A binder at this site must handle two kinds of chemistry at once: loops crowded with lysine and glutamate, and strands bearing aromatic side chains. The target is an outer membrane protein beta-barrel domain-containing protein, and the binder is a nanobody.

Target sequence: MIALKENLIMKKLLLSTMLLALSFAYGQEKKEKLTIEKGTWYTSANFSIGHNSNEFEGSPETSKYFNFNFSPKVGYTINDNLIIGLGVGYGYSKSESGSQIGKGNSYQIFPYVKKHFPLGKKLTISLQGEFSYSYADYSSNINSTPYERSTNQYFVGIRPGLTYFLNKNIALEANIGSLGYSKTDQDESSFPDRESDSFQFNINSTDLMFGLSYYW

Starting nanobody: EVQLVESGGRLVRTGGSLRLSCAASGFTVSDFRMGWFRQAPGKEREVVAAIHRSSGKTWHADFVKGRFTISRDNAKNTVYLQMNSLKPEDTAVYYCAADRSNVSLGPYDYWGQGTQVTVSS

Modelled complex:
Amino acid sequence: MIALKENLIMKKLLLSTMLLALSFAYGQEKKEKLTIEKGTWYTSANFSIGHNSNEFEGSPETSKYFNFNFSPKVGYTINDNLIIGLGVGYGYSKSESGSQIGKGNSYQIFPYVKKHFPLGKKLTISLQGEFSYSYADYSSNINSTPYERSTNQYFVGIRPGLTYFLNKNIALEANIGSLGYSKTDQDESSFPDRESDSFQFNINSTDLMFGLSYYW
Amino acid sequence: EVQLVESGGRLVRTGGSLRLSCAASGFTVSDFRMGWFRQAPGKEREVVAAIHRSSGKTWHADFVKGRFTISRDNAKNTVYLQMNSLKPEDTAVYYCAADRSNVSLGPYDYWGQGTQVTVSS
Repeated sequence: MIALKENLIMKKLLLSTMLLALSFAYGQEKKEKLTIEKGTWYTSANFSIGHNSNEFEGSPETSKYFNFNFSPKVGYTINDNLIIGLGVGYGYSKSESGSQIGKGNSYQIFPYVKKHFPLGKKLTISLQGEFSYSYADYSSNINSTPYERSTNQYFVGIRPGLTYFLNKNIALEANIGSLGYSKTDQDESSFPDRESDSFQFNINSTDLMFGLSYYW
Repeated sequence: EVQLVESGGRLVRTGGSLRLSCAASGFTVSDFRMGWFRQAPGKEREVVAAIHRSSGKTWHADFVKGRFTISRDNAKNTVYLQMNSLKPEDTAVYYCAADRSNVSLGPYDYWGQGTQVTVSS
């Protein structure tokens, strides 16, 4: 209840902020707007790092979760402020609970289309529509018994972001979650196969991705 | 050497029309973002209109929208500003400018010397 309530408030705040920024962008037609010219190549590398520590009620043990993601991509500007491209990703995760240590790796490929909406001379809001496929594996030992899990995930949706240009060639990026549909197929070594799907709007400050980009 | 030479500025009556020309040399106008700026006495220079290099899309400031039109003629390597329904507030020195950036950020790199447009009541 409380965690859901806080998550909902954060989602409303971030959505409201994005809507306000979009309204501001449309209200700035009095100035020449920032334009990424048709024909411009684009590359970026986006990172995220996360760490969670959970305490189970009624238990003295804690669980810890660490993850790292790295997502390089390239693109080509097919119309002003409109980029089409392809990205790949790698993720690493580590979980600890008592003496159990689990490790996971993930691999992703995502074709995308990205549209920039200028907010002035140096800042844009971006929307990245993408289709992504990811494969993840996870392994751990439970009382010296191997446990293995593999996951296939498909996503189609939109990832909002901000881009701040430091100069004509270099920009900083931040991506702030997603809205879309995902399907997950999971295989476990000691359990029946599982499948799930969901549609969700997900904005989470611990899942922010930051990046550095180059335009030429 | 990149050079921009404006011409066509003169005295016109309110409601009149005038076409400014910007002859470019040392580069091809379609390889650059081109723009027209103006500066009235005692005021800051302001962008009037621009034309993007690759797409050829145009942009016009709100205070001239519907009255001024930027265009280019690649065969003559020239950029134009057609000014209609002129007002005394349009009196200024008009400058042509060029920029090669892939991202339209910051000031234009190359400027002409300007041509005077005066609109009488």

All structures and outcomes here are computed predictions, not assay results. Numbering runs sequentially along each chain and follows no antibody scheme. Each step mutates the reference, meaning the best nanobody so far.

Problem 1. Is Tyr108Pro predicted to let the binder engage the target more strongly?

Solution. No, less strongly. Tyr108 in CDR3 hydrogen-bonds to target Glu32. Proline cannot donate that bond and may distort the loop, though the variant's placement is uncertain.

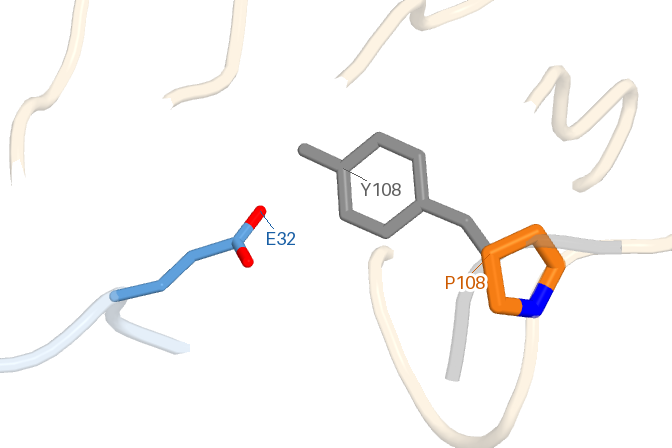
Tyr108Pro beside target Glu32, with the old side chain gray, the new one orange and the target blue. Each close-up shows one of several predicted models, with close polar atoms joined by dashes; the text goes by what most predictions agree on, which may be fewer bonds.

Problem 2. How does Arg33His alter the way the binder recognises the target?

Solution. Predicted recognition worsens sharply. Arg33 in CDR1 forms a salt bridge with target Glu32. No reliable complex emerges with histidine, which is probably too short and too weakly charged to substitute.

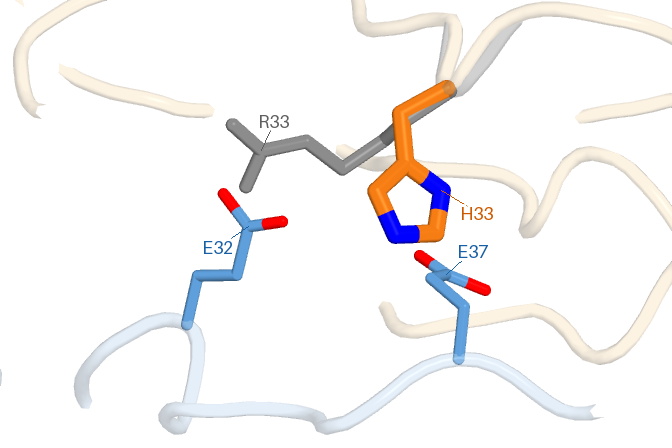
Arg33His overlaid on the reference pose, near target Glu32 and Glu37.

Problem 3. Does the Arg33Thr variant bind more tightly than the reference?

Solution. No, it is predicted to bind far less tightly. Its position is unresolved, but a short, neutral threonine cannot reproduce the salt bridge to target Glu32.

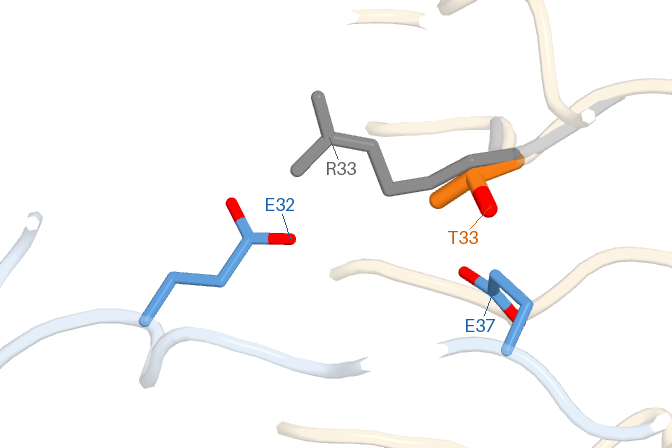
Arg33Thr overlaid on the reference pose, near target Glu32 and Glu37.

Problem 4. Will Arg33Asn let the binder engage the target more strongly?

Solution. No, much less strongly in the prediction. Again there is no dependable structure. Together, these three replacements suggest that polarity alone cannot stand in for arginine's reach and charge.

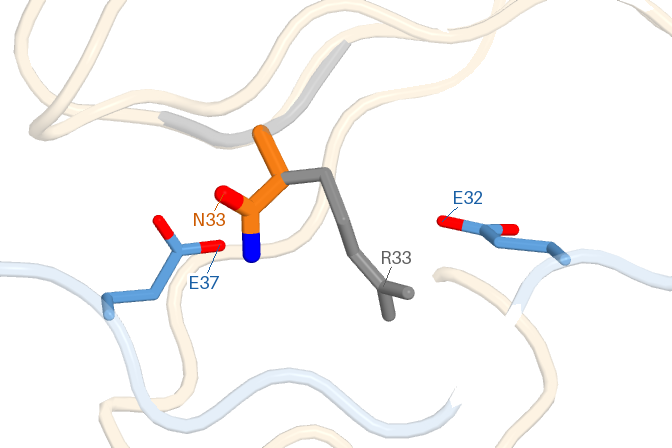
Arg33Asn overlaid on the reference pose, near target Glu32 and Glu37.

Problem 5. How does Arg53Tyr alter recognition?

Solution. Modelled recognition worsens. Arg53 in CDR2 rests against target Glu37. The tyrosine cannot be placed reliably, but removing a positive charge beside that acid is a plausible cost.

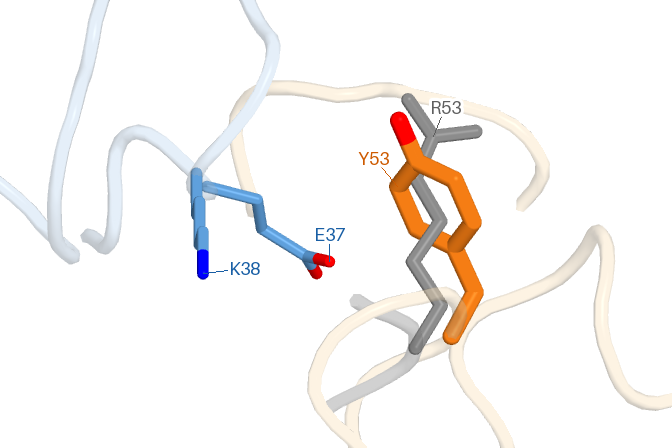
Arg53Tyr with target Glu37 and Lys38.

Problem 6. Does the Asp109Leu variant bind more tightly than the reference?

Solution. No, it is predicted to bind about as tightly, and is not kept. CDR3 loses both Asp109's salt bridge and Ser101's hydrogen bond to target Lys168. Other shifts may compensate: binder His52 switches its hydrogen bond from target Glu37 to Asp80, and binder Leu105 meets target Lys121.

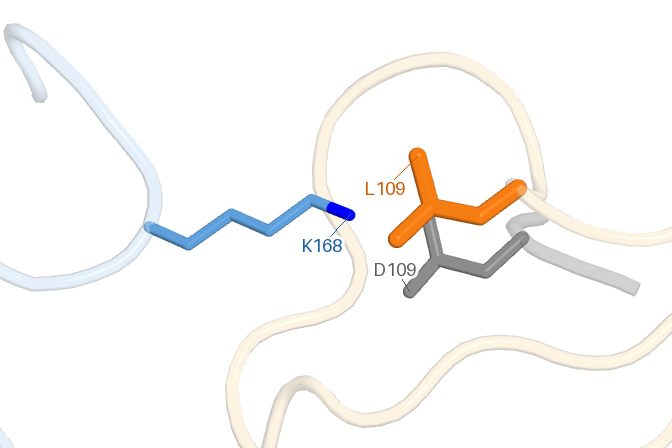
Asp109Leu with target Lys168.

Problem 7. Will Lys57Glu let the binder engage more strongly?

Solution. No, predicted strength is about the same, so the reference stands. Lys57 in CDR2 only grazes target Asp80. Glutamate puts like charges close together, apparently at little cost in so marginal a contact.

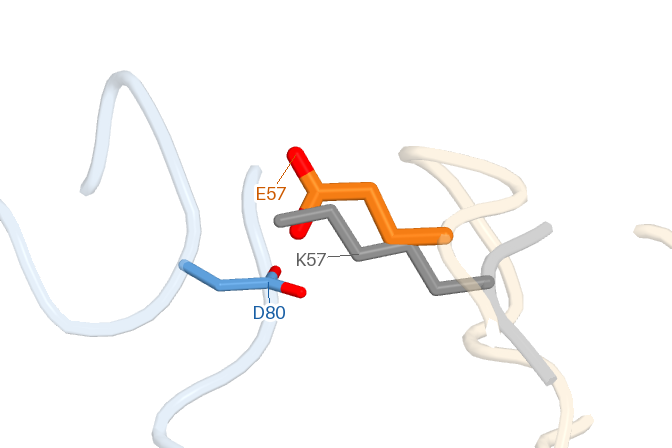
Lys57Glu with target Asp80.

Problem 8. What does Ser101Asn do to recognition?

Solution. Computed recognition worsens. Ser101 in CDR3 lies against target Lys168 and hydrogen-bonds to it. The larger asparagine may fit poorly there, although no trustworthy structure confirms this.

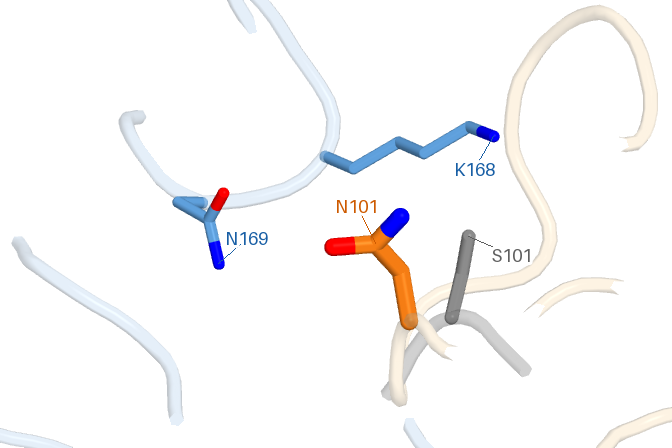
Ser101Asn with target Lys168 and Asn169.

Problem 9. Does the His52Arg/Val103Tyr variant bind more tightly than the reference?

Solution. No, predicted binding is far weaker. His52 in CDR2 contacts target Thr35 and hydrogen-bonds to Glu37, while Val103 in CDR3 nestles among target Leu34, Phe165 and Tyr215. Either larger replacement could crowd the interface, but the geometry is uncertain and their effects cannot be separated.

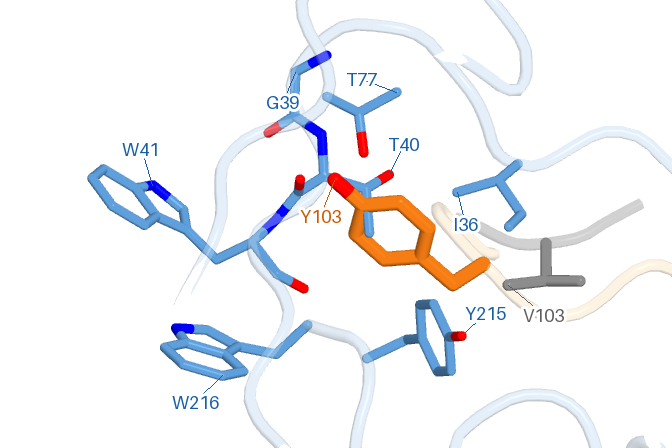
Val103Tyr overlaid on the reference pose, near target Ile36, Thr40, Tyr215 and Trp216.

Problem 10. Will Ser104Leu let the binder engage more strongly?

Solution. No, it is expected to engage less strongly. Ser104 in CDR3 hydrogen-bonds to the backbone of target Lys33 and Thr35. The variant has no well-defined placement; leucine's lack of a polar group is a likely cause of the loss.

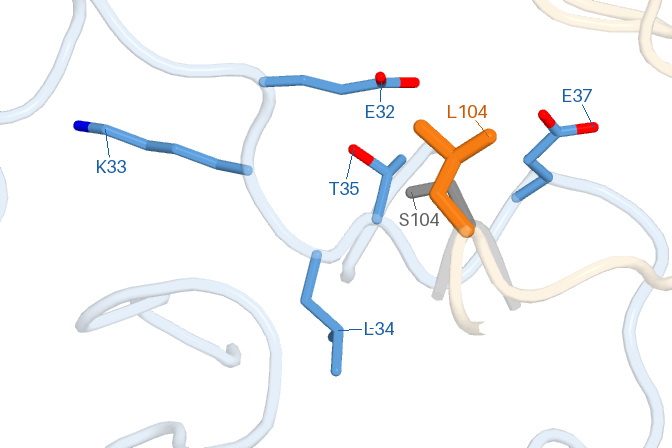
Ser104Leu with target Glu32, Lys33, Leu34 and Thr35.

Problem 11. How does Arg33Lys/Trp59Asn alter recognition?

Solution. Predicted recognition worsens. Lysine keeps the CDR1 charge with less reach, while asparagine removes the CDR2 ring that lies across target Lys31 and Glu32. The complex is unresolved, and either mutation could be responsible.

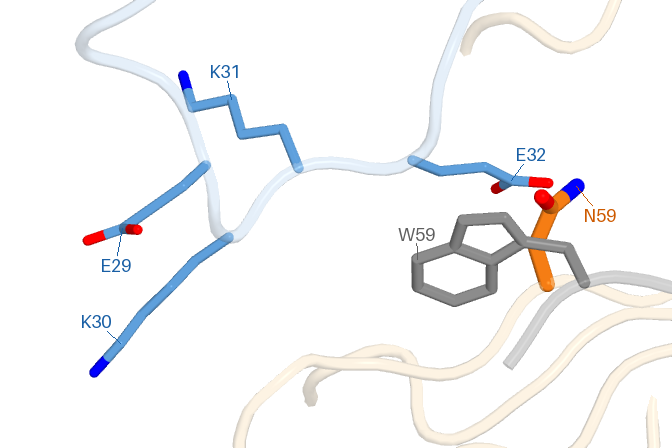
Trp59Asn with target Glu29, Lys30, Lys31 and Glu32.

Problem 12. Does the Asn102Pro variant bind more tightly than the reference?

Solution. Yes, it is predicted to bind more tightly, and becomes the reference. This CDR3 position keeps its backbone hydrogen bond with target Glu37 and contact with Thr40, and now also meets Tyr215 and Trp216. Proline's nonpolar ring probably suits those aromatics and may steady the loop. Binder Arg33 also gains a salt bridge with target Glu37.

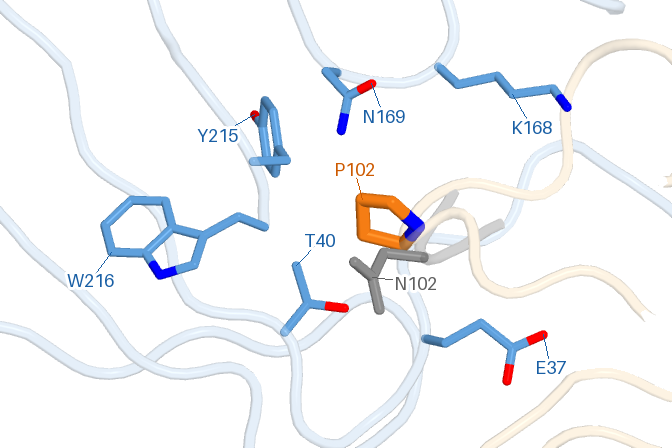
Asn102Pro with target Glu37, Thr40, Tyr215 and Trp216.

Problem 13. Will Ser55Gly let the binder engage more strongly?

Solution. No, about as strongly in the prediction, so serine stays. Glycine gives up a CDR2 hydrogen bond to target Asp80, which may be worth little because water can replace it.

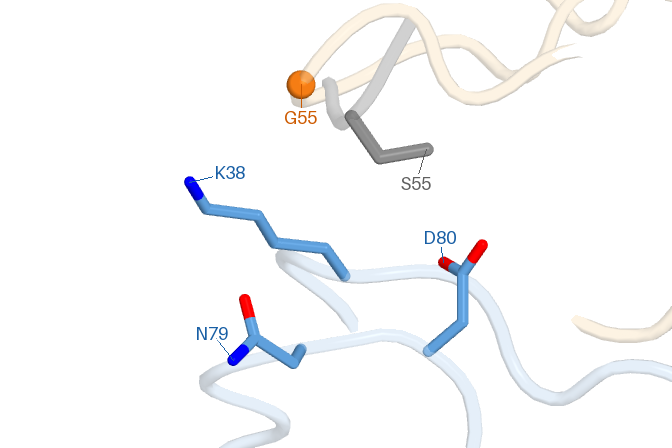
Ser55Gly with target Lys38, Asn79 and Asp80.

Problem 14. How does Ser104Asn alter recognition?

Solution. Modelled recognition improves, and the mutation is carried forward. Asparagine preserves the bonds to the backbone of target Lys33 and Thr35, adds one to Glu32, and rests against Leu34 and Thr35. Since it resembles leucine in size, its hydrogen-bonding amide probably makes the difference. Binder Val103 meanwhile trades target Tyr215 for Ile36.

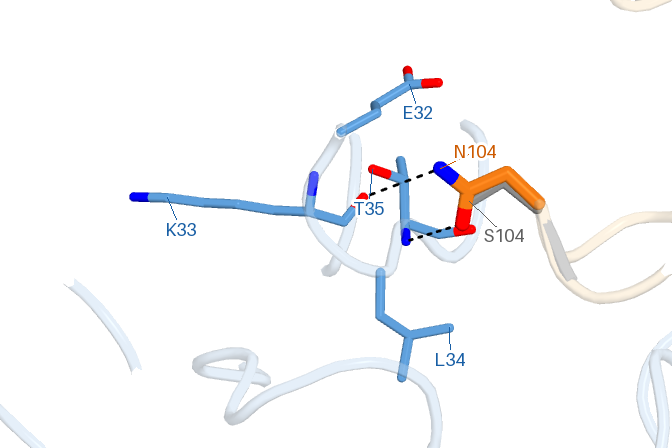
Ser104Asn with target Glu32, Lys33, Leu34 and Thr35.

Problem 15. Does the Pro102Ile variant bind more tightly than the reference?

Solution. No, computed binding is far weaker. No convincing arrangement emerges. Isoleucine is also nonpolar, so proline's compact shape or backbone constraint seems to matter beside target Thr40, Tyr215 and Trp216.

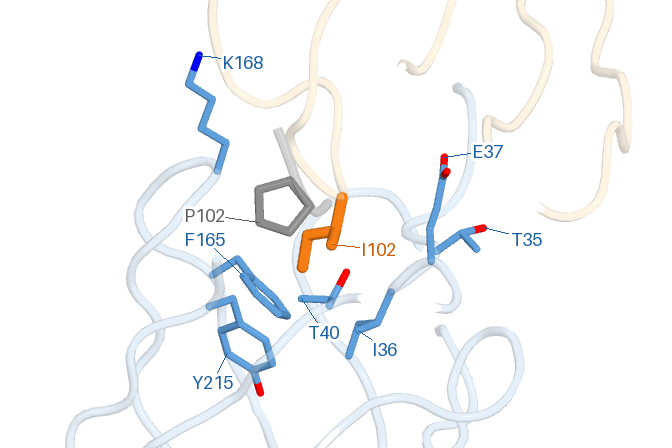
Pro102Ile with target Glu37, Thr40, Phe165 and Tyr215.

Problem 16. Will His52Tyr/Pro107Glu let the binder engage more strongly?

Solution. Yes, more strongly in the prediction, and both mutations join the reference. Binder Tyr52 keeps the hydrogen bond that histidine by now makes to target Glu32, but releases Asp80, Thr35 and Glu37. Glu107 in CDR3 retains a backbone bond to target Lys168 and adds packing against it, where a negative charge is plausibly welcome. Framework Asp62 gains a backbone bond with target Glu29 despite their like charges. Neither mutation can be credited alone.

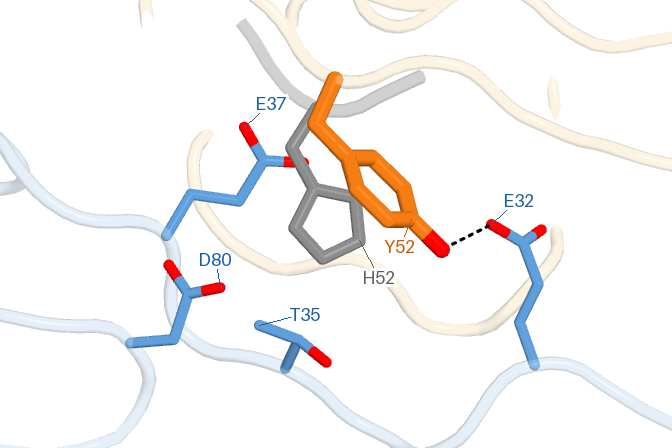
His52Tyr with target Glu32, Thr35, Glu37 and Asp80.

Problem 17. What does Tyr108Val do to recognition?

Solution. Predicted recognition worsens greatly. Binder Tyr108 both leans on target Glu32 and hydrogen-bonds to it; valine does neither and only brushes target Lys168. The backbone bond between binder Asp62 and target Glu29 also disappears. As with proline, losing the ring and its hydroxyl is the likely cost.

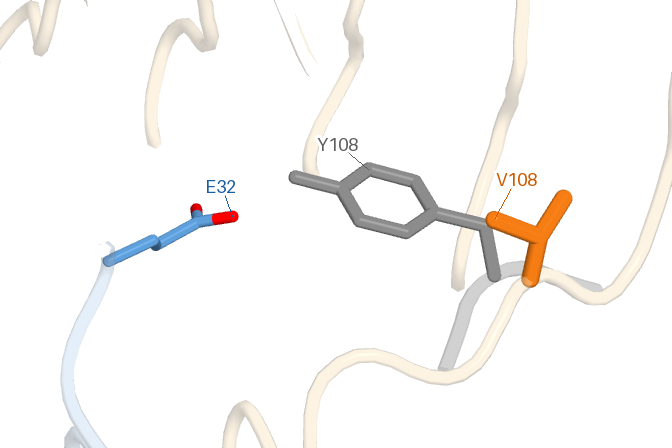
Tyr108Val with target Glu32.

Problem 18. Does Arg33Asn, applied to the current reference, give tighter binding?

Solution. No, predicted binding is weaker. Binder Arg33 now pairs with target Glu37, and asparagine reduces that salt bridge to a hydrogen bond. Binder Tyr52 also loses its bond to target Glu32. Arginine's charge and reach appear useful with either acidic partner.

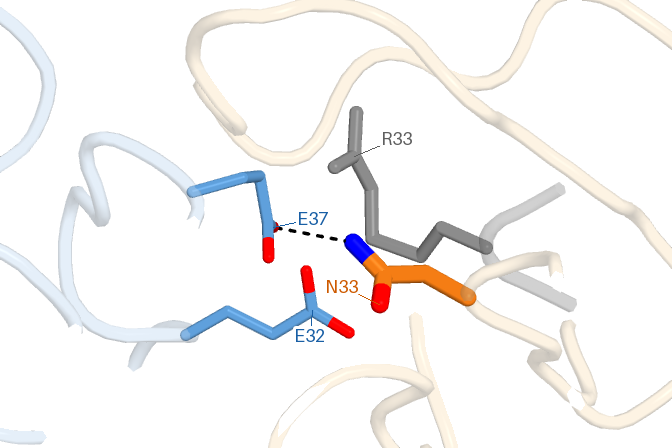
Arg33Asn with target Glu32 and Glu37.

The best design in the series carries His52Tyr/Asn102Pro/Ser104Asn/Pro107Glu. It ranks far above the start in predicted binding, and its interface is modelled with confidence.

Final nanobody: EVQLVESGGRLVRTGGSLRLSCAASGFTVSDFRMGWFRQAPGKEREVVAAIYRSSGKTWHADFVKGRFTISRDNAKNTVYLQMNSLKPEDTAVYYCAADRSPVNLGEYDYWGQGTQVTVSS

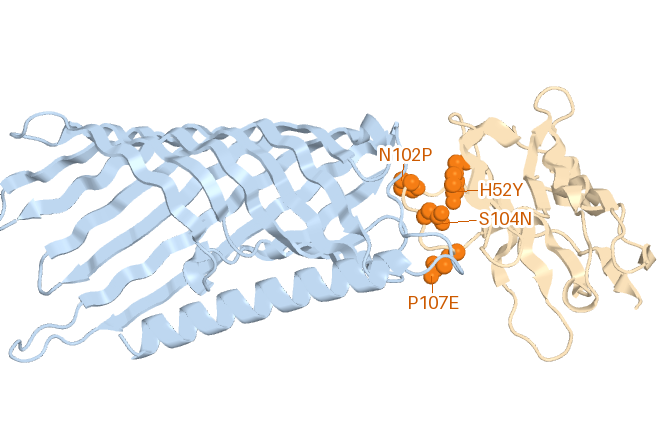
The whole final complex, with the target pale blue, the binder pale orange and side chains that differ from the start as orange spheres.

The predictions favor a CDR3 that combines nonpolar packing with hydrogen bonds to the target's backbone. Binder Pro102, Val103 and Leu105 cover target Leu34, Ile36, Phe165, Tyr215 and Trp216. Position 102 does best with a compact, rigid proline, and position 104 with a hydrogen-bonding side chain, preferably asparagine.

Around this core, they favor partners for the charged loops: binder Arg33 and Arg53 for target Glu37; binder Tyr52, Asn104 and Tyr108 for target Glu32; and the broad ring of binder Trp59 across target Lys30 to Glu32. Target Lys168 is surrounded by the binder's small Ser101 and acidic Asp99, Glu107 and Asp109.

Binder positions 55, 57 and 109 each tolerate the one replacement tried. The changes to avoid, by these predictions, are removing either arginine, replacing Tyr108, enlarging Ser101 to asparagine, and putting a branched hydrophobic side chain at 102 or 104.